Mutations at the interface between an antibody Fv and glycine cleavage system H protein

The starting design is an antibody Fv that sits against a patch of strands and loops on glycine cleavage system H protein, touching it mainly through heavy CDR2 and light CDR3. All structures and binding effects described here are computed estimates that await experimental confirmation.

Target sequence: MLAPPRTHEHSGATMPSPSTCRYTDSHEWFLPEGDTVKVGITQFAANELTDITFVGMKPAGTAVSSGSSLGEVESVKTTSDIYSVLAGTIVEINAAAANDPSLLNSDPFGKGWLVKLKVSDTTALTRLMDSATYDAKHPVD

Starting design: VH: QITLKESGPTLVKPTQTLTLTCTFSGFSLSTDDVTISWIRQPPGKALEWLASIDQYDVKLYNPSLKSRLTVTKDTSKNQVVLTMTNMDPVDTATYYCARSDEKGLGYWGQGTLVTVSS VL: DIQMTQSPSSLSTSVGDRVTITCRASQDISKKLAWYQQKPGKAPKLLIYDATNLYSGVASRFSGSGSGTDFTFTISSLQPEDVATYFCQQYMYGPSTFGQGTKLEIK

Predicted complex (target, then binder):
């Protein structure tokens, strides 16, 4: 009888969504980091879009209301808006993702981040899904 | 009728702190999705963005000047205040406040010339 | 910081001429570029936003083009009231930065 296999899953389609993030039904992830909140799309959303060809975020300094668009992502299939659950201000945009949109497909939780928001009130995050709830609703084949 | 106006001293000595007030009307920083920015222009030189503040009290600063700048707001008075410490003759410029939105800096004050001299 | 380089630094031409001013960004800013007109002793006036869009109340002889790093501002037929300094501004990445300007004069 061999010992049970021990696997270390790589980033991507087979990895759970990070437990440090909070998630929306429109497939954004939100990660608090000090006085900012980093935002991107999930691996599920990237897989559904297929090849992502364009990332067009609103500029740094843009104030956004809760539920407003932060910008858009285009793929060979469609164009999707990226929404913010938080009211705040875009303070940083990921130039690497704008220059190489395929980072959203290959590393959506790492190098494929989209914007950083500065907010005064993060309480809306407490109403979002945790990773276990999100992954159960949106399994990645 | 959106207007903005800068007020404060026109002459400041080196090492002193400059305090400028932007008073605006025709919109509210508490209810509109707009930003108030401070921009300066040394005589004959390019505009330089200094700082901004929005309705969420999110403050942004030019990194090269961040240690010297503070921006605050008083929404009940429709005012934004810029403070700049340790003034030097190279800081002589016309200082503007302006309102921005997604289309850029559409509304500007008339500007106030601040001269830094012994 | 993103450096904005304008060309030419000054230009003298005749009423009715076509005027072309260029602006180059040190990195890709998409279409997040504005053009401003500034007359002596006055605040800048926004003319063009998002590289190509005419701001409200601006005359149709003004236009803009470009995306990425290279941008062009055009006055199709110069009028006497167009004597001014013209600036570009990028607002994609913080801090927002401006070109040094192009001073436009009439011969």
């Amino acid at each position: 009888m061999l010992a049970p296999p021990r696997t270390h899953e790589h980033s991507g389609a087979t990895m759970p969504s990070p437990s440090t993030c909070r998630y929306t039904d429109s497939h954004e992830w939100f990660l608090p980091e000090g006085d900012t909140v980093k935002v991107g799309i999930t691996q599920f959303a990237a897989n559904e879009l297929t090849d992502i060809t364009f990332v067009g975020m609103k500029p740094a300094g843009t104030a956004v209301s809760s539920g407003s668009s932060l910008g858009e992502v285009e793929s060979v299939k469609t164009t999707s808006d990226i929404y913010s659950v938080l009211a705040g201000t875009i303070v940083e945009i990921n130039a690497a993702a704008a220059n190489d949109p395929s980072l959203l497909n290959s590393d959506p939780f790492g190098k494929g981040w989209l914007v950083k928001l500065k907010v005064s009130d993060t309480t809306a995050l407490t109403r979002l899904m945790d990773s276990a709830t999100y992954d159960a609703k949106h399994p990645v084949d | 009728q959106i207007t903005l106006k800068e007020s404060g001293p026109t002459l400041v000595k080196p090492t002193q702190t400059l305090t400028l007030t932007c008073t605006f009307s025709g919109f509210s920083l508490s209810t509109d999705d707009v930003t108030i920015s401070w921009i300066r222009q040394p005589p004959g030189k390019a505009l330089e963005w200094l700082a901004s503040i929005d309705q969420y009290d999110v403050k942004l600063y030019n990194p090269s000047l961040k240690s010297r700048l503070t921006v605050t707001k008083d929404t009940s008075k429709n005012q934004v205040v810029l403070t700049m410490t340790n003034m030097d003759p190279v800081d002589t410029a016309t200082y503007y406040c302006a309102r921005s939105d997604e289309k850029g800096l559409g509304y500007w004050g008339q500007g106030t010339l601040v001269t830094v001299s012994s | 910081d993103i450096q904005m380089t304008q060309s030419p630094s000054s230009l003298s031409t005749s009423v009715g001429d076509r005027v072309t001013i260029t602006c180059r960004a040190s990195q890709d800013i998409s279409k997040k570029l504005a053009w401003y007109q500034q007359k002596p002793g006055k605040a800048p006036k926004l003319l063009i936003y998002d590289a190509t869009n005419l701001y409200s109340g601006v005359a149709s002889r003004f236009s803009g083009s470009g995306s990425g790093t290279d941008f062009t501002f055009t006055i199709s037929s110069l009028q006497p009231e167009d004597v001014a300094t013209y600036f570009c501004q990028q607002y994609m990445y913080g801090p927002s930065t401006f070109g040094q300007g192009t001073k436009l004069e009439i011969k």

Residues are numbered sequentially along each chain, and those of the binder are marked heavy or light. Heavy D54 lies against target A63 and hydrogen bonds to target T89, while heavy Y56 covers target A63, V64, A87 and G88. Heavy V58 meets target T89 and K118, and heavy L60 meets target V91. Light K32, Y91 and M92 gather around target P59, and light Y93 reaches target I93 and A95.

The first candidate is heavy V58→Y + light G94→P. The valine rests on target T89 and K118, and the glycine grazes target A60. This binder should bind far less avidly than the starting design. No reliable pose emerges, so contacts cannot explain the loss, although a bulky ring or a constrained backbone could be responsible.

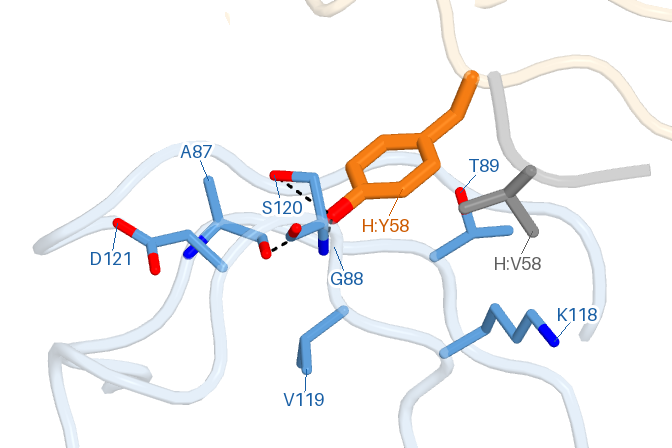
Heavy V58→Y is shown near target T89, K118 and S120, with the old side chain gray, the new one orange and target residues blue. In every panel, a dashed line is a polar contact in that particular model; a bond that most other predictions lack is treated as absent in the text.

Heavy V58→T + light Y91→P changes the same valine along with a tyrosine that touches target P59. Engagement will likely be severely impaired. The complex cannot be modelled with confidence. Proline removes both a ring and a backbone amide hydrogen, but its effect is not separable from that of the more polar threonine.

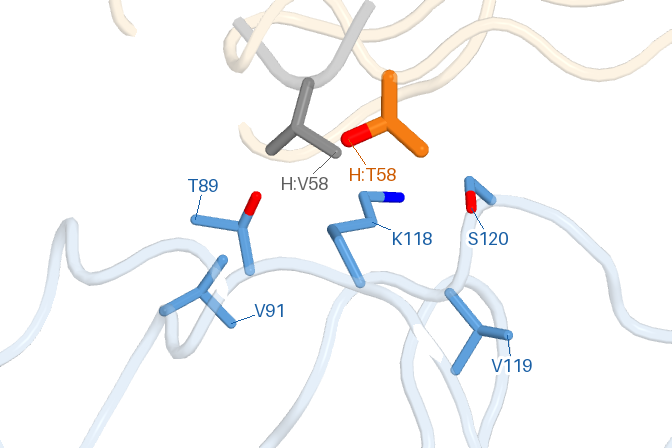
Heavy V58→T is shown near target T89, V91 and K118.

Light M92→F replaces a methionine that contacts target P59 and I93 and shares a backbone hydrogen bond with target A60. The binder is expected to bind much less tightly. Its placement is uncertain, but a rigid ring may not fit where a flexible chain does.

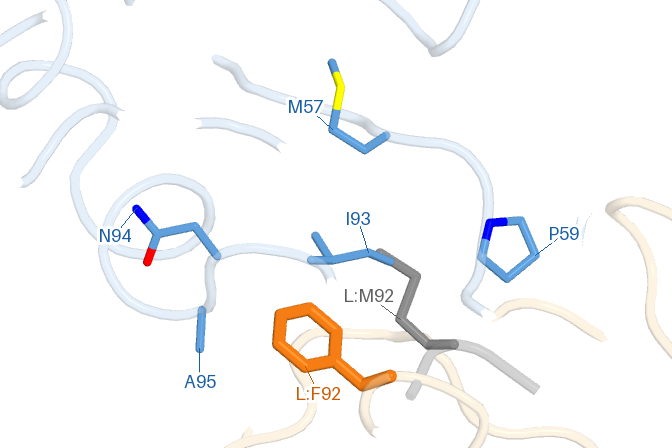
Light M92→F is shown with target M57, P59 and I93.

Heavy D54→L + light Y93→I removes the hydrogen bond partner of target T89 and the ring lying on target I93 and A95. Against the current lead, still the starting design, the pair likely loses heavily on binding. There is no dependable pose to inspect, though leucine's inability to accept the hydrogen bond is one possible cause.

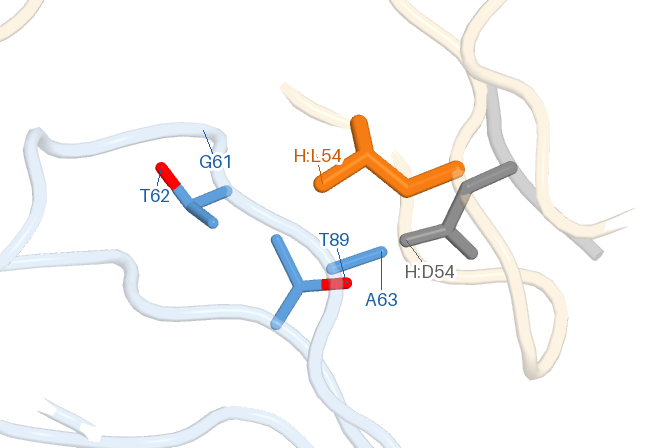
Heavy D54→L is overlaid on the earlier design's pose, beside target A63 and T89.

Heavy Q55→G deletes a side chain that only brushes target A63. The predicted result is essentially unaltered binding, and the mutation is not kept. Glycine makes no lasting contact, and a few interactions are exchanged elsewhere, suggesting that the glutamine contributes little.

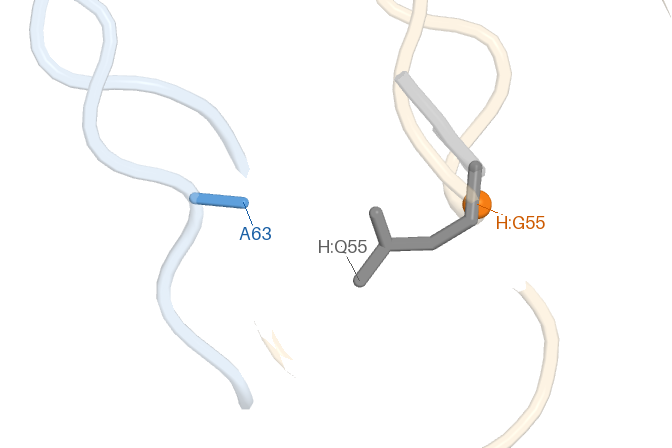
Heavy Q55→G is shown beside target A63.

Heavy S100→F alters a CDR3 serine with no stable target contact. This binder should bind far more avidly, and it becomes the current lead. The ring lies along target P59, A60, G61 and T62, where proline and small residues probably offer an accessible surface for a flat hydrophobic group. The pose also shifts: heavy E102 reaches target K58, heavy L60 reaches target K118, and heavy V58 trades target T89 for S120. Light M92 gives up its backbone bond to target A60.

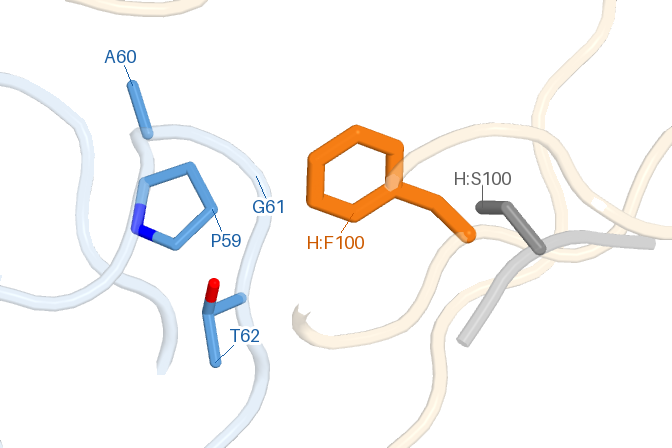
Heavy S100→F is shown with target P59, A60, G61 and T62.

The next candidate is heavy Y56→F + heavy V58→L. In the shifted pose, the tyrosine touches target S65 and A87 and bonds through its backbone to target S120, while the valine touches target K118, V119 and S120. Engagement will likely be impaired. Phenylalanine keeps the same neighbours without the hydrogen bond, and leucine adds target T89. The loop may sit less comfortably despite that extra contact, though neither mutation can be singled out.

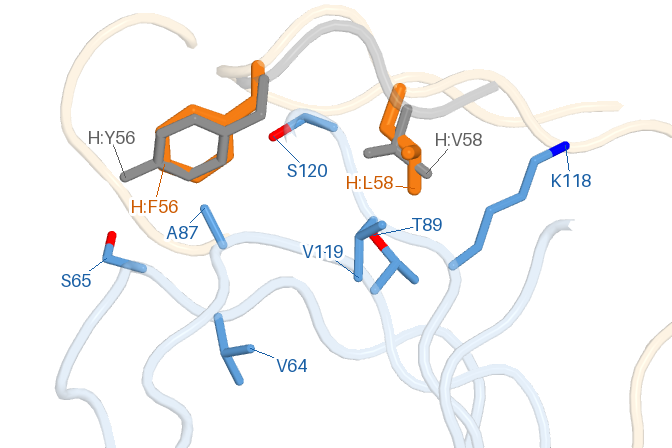
Heavy Y56→F + heavy V58→L is shown with target S65, A87, T89, K118 and S120.

Heavy D101→L + light D28→F replaces two aspartates. The first skims target T62, and the second touches target A95 and hydrogen bonds to target N99. The binder is expected to bind less tightly. Leucine finds no stable partner, while phenylalanine spreads over target A95, A98 and N99 without the hydrogen bond. The salt bridge from heavy E102 to target K58 also disappears, so the added hydrophobic contact may not offset disturbances across the interface.

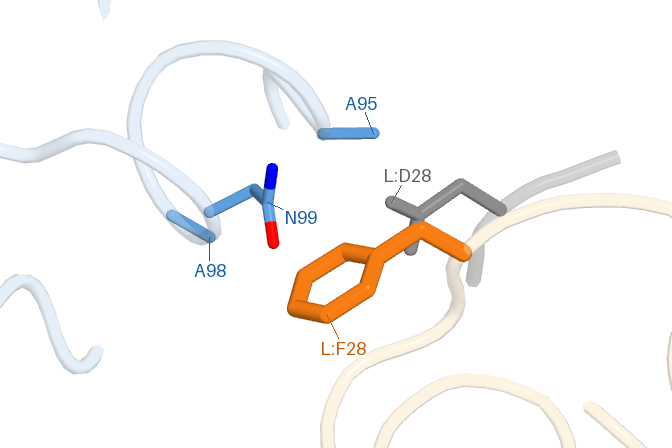
Light D28→F is shown with target A95, A98 and N99.

Heavy Y56→Q + heavy V58→Q changes the tyrosine by target S65, A87 and S120 and the valine along target K118 to S120. Against the current lead, it likely loses by a wide margin. Heavy Q56 hydrogen bonds to target S65 and still touches target A87, but heavy Q58 contacts only target G88, and the backbone bond from heavy K59 to target K118 is lost. Flexible polar chains seem to be poor substitutes for this pair's packing.

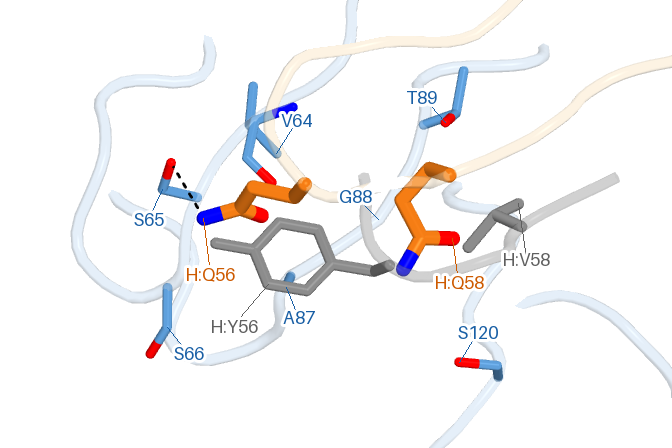
Heavy Y56→Q + heavy V58→Q is shown with target S65, A87 and G88.

Light Y93→K + light S96→W exchanges a tyrosine now lying on target E92 and a serine without a steady partner. The predicted result is tighter binding, and both mutations pass into the current lead. Lysine stays on target E92, while tryptophan covers target A60 and G61 and hydrogen bonds to the backbone of that alanine. An indole can both pack and donate a hydrogen bond, making it the more plausible contributor, although it is not tested alone.

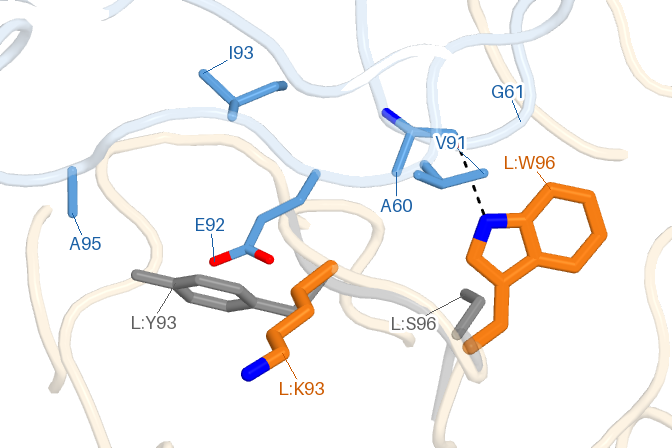
Light Y93→K + light S96→W is shown with target A60, G61 and E92.

Heavy F100→A + light Y91→I removes two rings, the first on target P59, G61 and T62 and the second on target P59. This binder should bind less avidly than the current lead. Alanine makes no stable contact, whereas isoleucine retains both the contact with target P59 and the tyrosine's backbone bond to target A60. Light W96 loses its hydrogen bond. The loss is consistent with the predicted benefit of introducing heavy F100 alone.

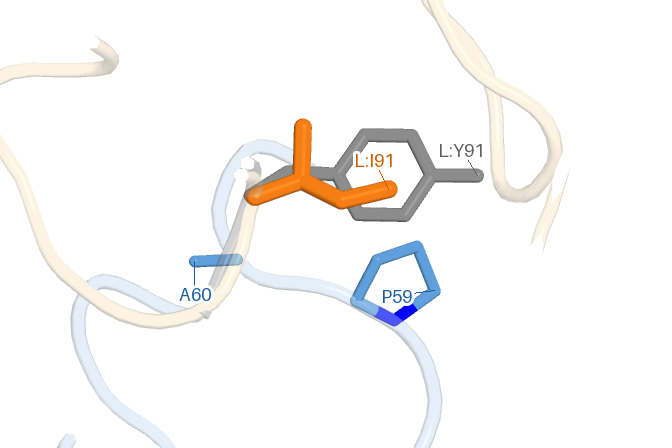
Light Y91→I is shown with target P59 and A60.

Heavy D33→H + light W96→Y changes an aspartate that touches target V64 and hydrogen bonds to target S65, together with the tryptophan on target A60 and G61. Engagement will likely be greatly impaired. No trustworthy pose is available to show why. Tyrosine may not reproduce the indole's geometry, or histidine may crowd its surroundings.

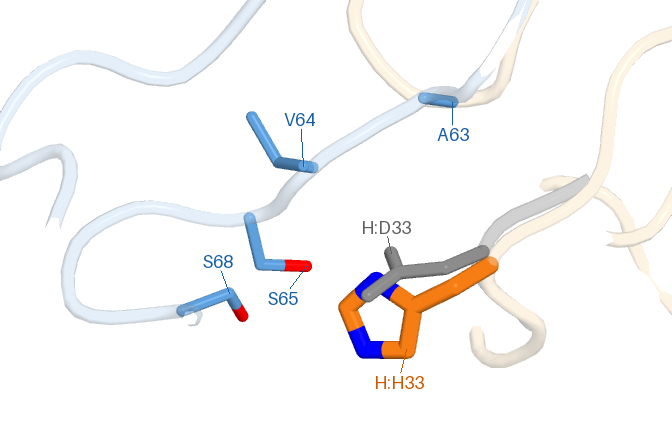
Heavy D33→H is overlaid on the earlier design's pose, near target A63, V64 and S65.

Heavy K59→D + light G94→L alters two residues that hydrogen bond through their backbones, to target K118 and V91 respectively. The binder is expected to bind more tightly and becomes the current lead. Both bonds persist. Aspartate adds a salt bridge to target K118, and leucine settles against target V91 as heavy L60 leaves it. Replacing a like charge with an opposite one and covering a hydrophobic strand residue could each help, but their shares are unresolved.

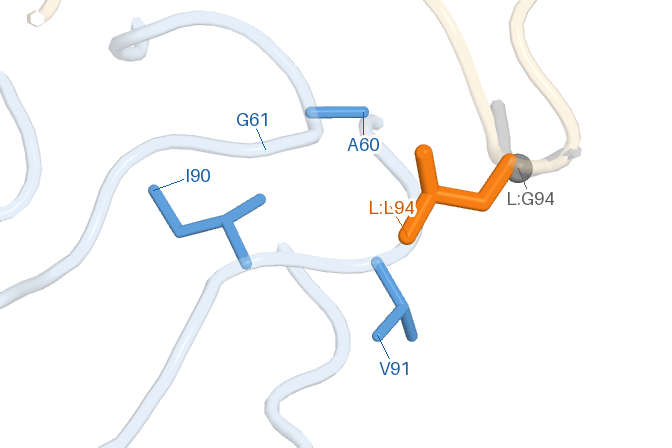
Light G94→L is shown with target A60, G61, I90 and V91.

Light D28→S shortens the residue that touches target A95 and hydrogen bonds to target N99. Against the current lead, it likely ties on binding, and the aspartate stays. Serine only grazes target A95, which suggests that the bond to target N99 is dispensable.

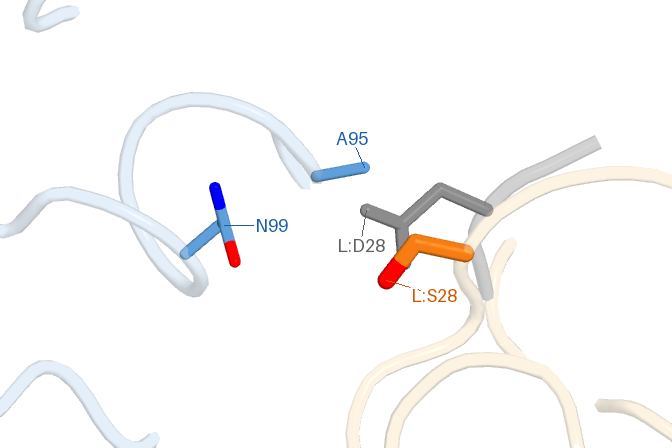
Light D28→S is shown with target A95 and N99.

Heavy E102→N + light K93→I neutralizes a glutamate that forms a salt bridge with target K58 and a lysine that rests on target E92. The computed result is about the same binding, and neither mutation is retained. Both new residues touch the same partners, the salt bridge is lost, and heavy T35 gains a hydrogen bond to the backbone of target G61. The charges may matter little, or the new bond may compensate.

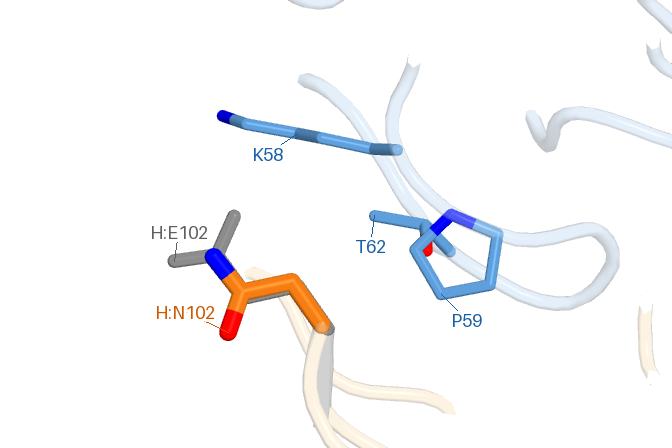
Heavy E102→N is shown with target K58, P59 and T62.

Heavy D33→T + heavy D101→I replaces one aspartate that contacts target A63 and V64 and hydrogen bonds to target S65, and another with no lasting contact. This binder should bind about as avidly as the current lead, which is unchanged. Threonine keeps the packing without the bonds to target S65, and isoleucine finds no partner. Heavy T35 again bonds to target G61, perhaps balancing the loss.

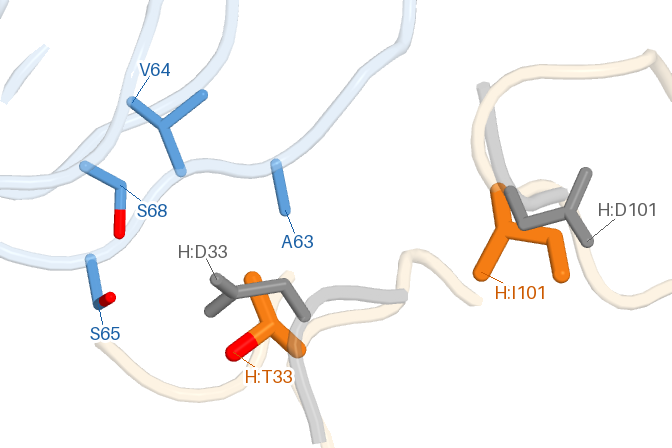
Heavy D33→T + heavy D101→I is shown with target A63, V64 and S65.

The best design overall carries heavy K59→D + heavy S100→F + light Y93→K + light G94→L + light S96→W. Its interface is modelled with confidence, and it is predicted to bind far better than the starting design.

Final design: VH: QITLKESGPTLVKPTQTLTLTCTFSGFSLSTDDVTISWIRQPPGKALEWLASIDQYDVDLYNPSLKSRLTVTKDTSKNQVVLTMTNMDPVDTATYYCARFDEKGLGYWGQGTLVTVSS VL: DIQMTQSPSSLSTSVGDRVTITCRASQDISKKLAWYQQKPGKAPKLLIYDATNLYSGVASRFSGSGSGTDFTFTISSLQPEDVATYFCQQYMKLPWTFGQGTKLEIK

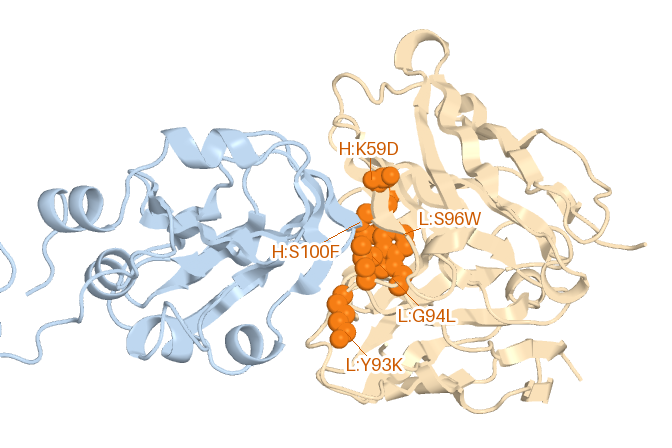
The final complex is shown with the target pale blue, the binder pale orange and the side chains that differ from the start as orange spheres.

The predictions favor a binder that covers target P59 to T62 with aromatic side chains. Phenylalanine at heavy 100 has the clearest support, accompanied by tryptophan at light 96 and tyrosine at light 91, both hydrogen bonded to the backbone of target A60. They also favor, as a pair, an acidic residue at heavy 59 facing target K118 and leucine at light 94 on target V91. Light M92 and L94 tie their backbones to target I93 and V91, while heavy D54 bonds to target T89 and heavy Y56 and V58 supply an aromatic ring and a compact hydrophobic group near target A87 and K118 to S120.

Light 28 and 93 and heavy 33, 55, 101 and 102 each accept at least one substitution with little predicted change. The predictions argue against phenylalanine at light 92 and, on the evidence of paired mutations only, against proline at light 91 or 94 and against replacing heavy D54, Y56, V58 or F100 or light W96. Added hydrophobic bulk appears most useful where a small residue leaves nearby target surface uncovered, and risky where it displaces a side chain that already fits.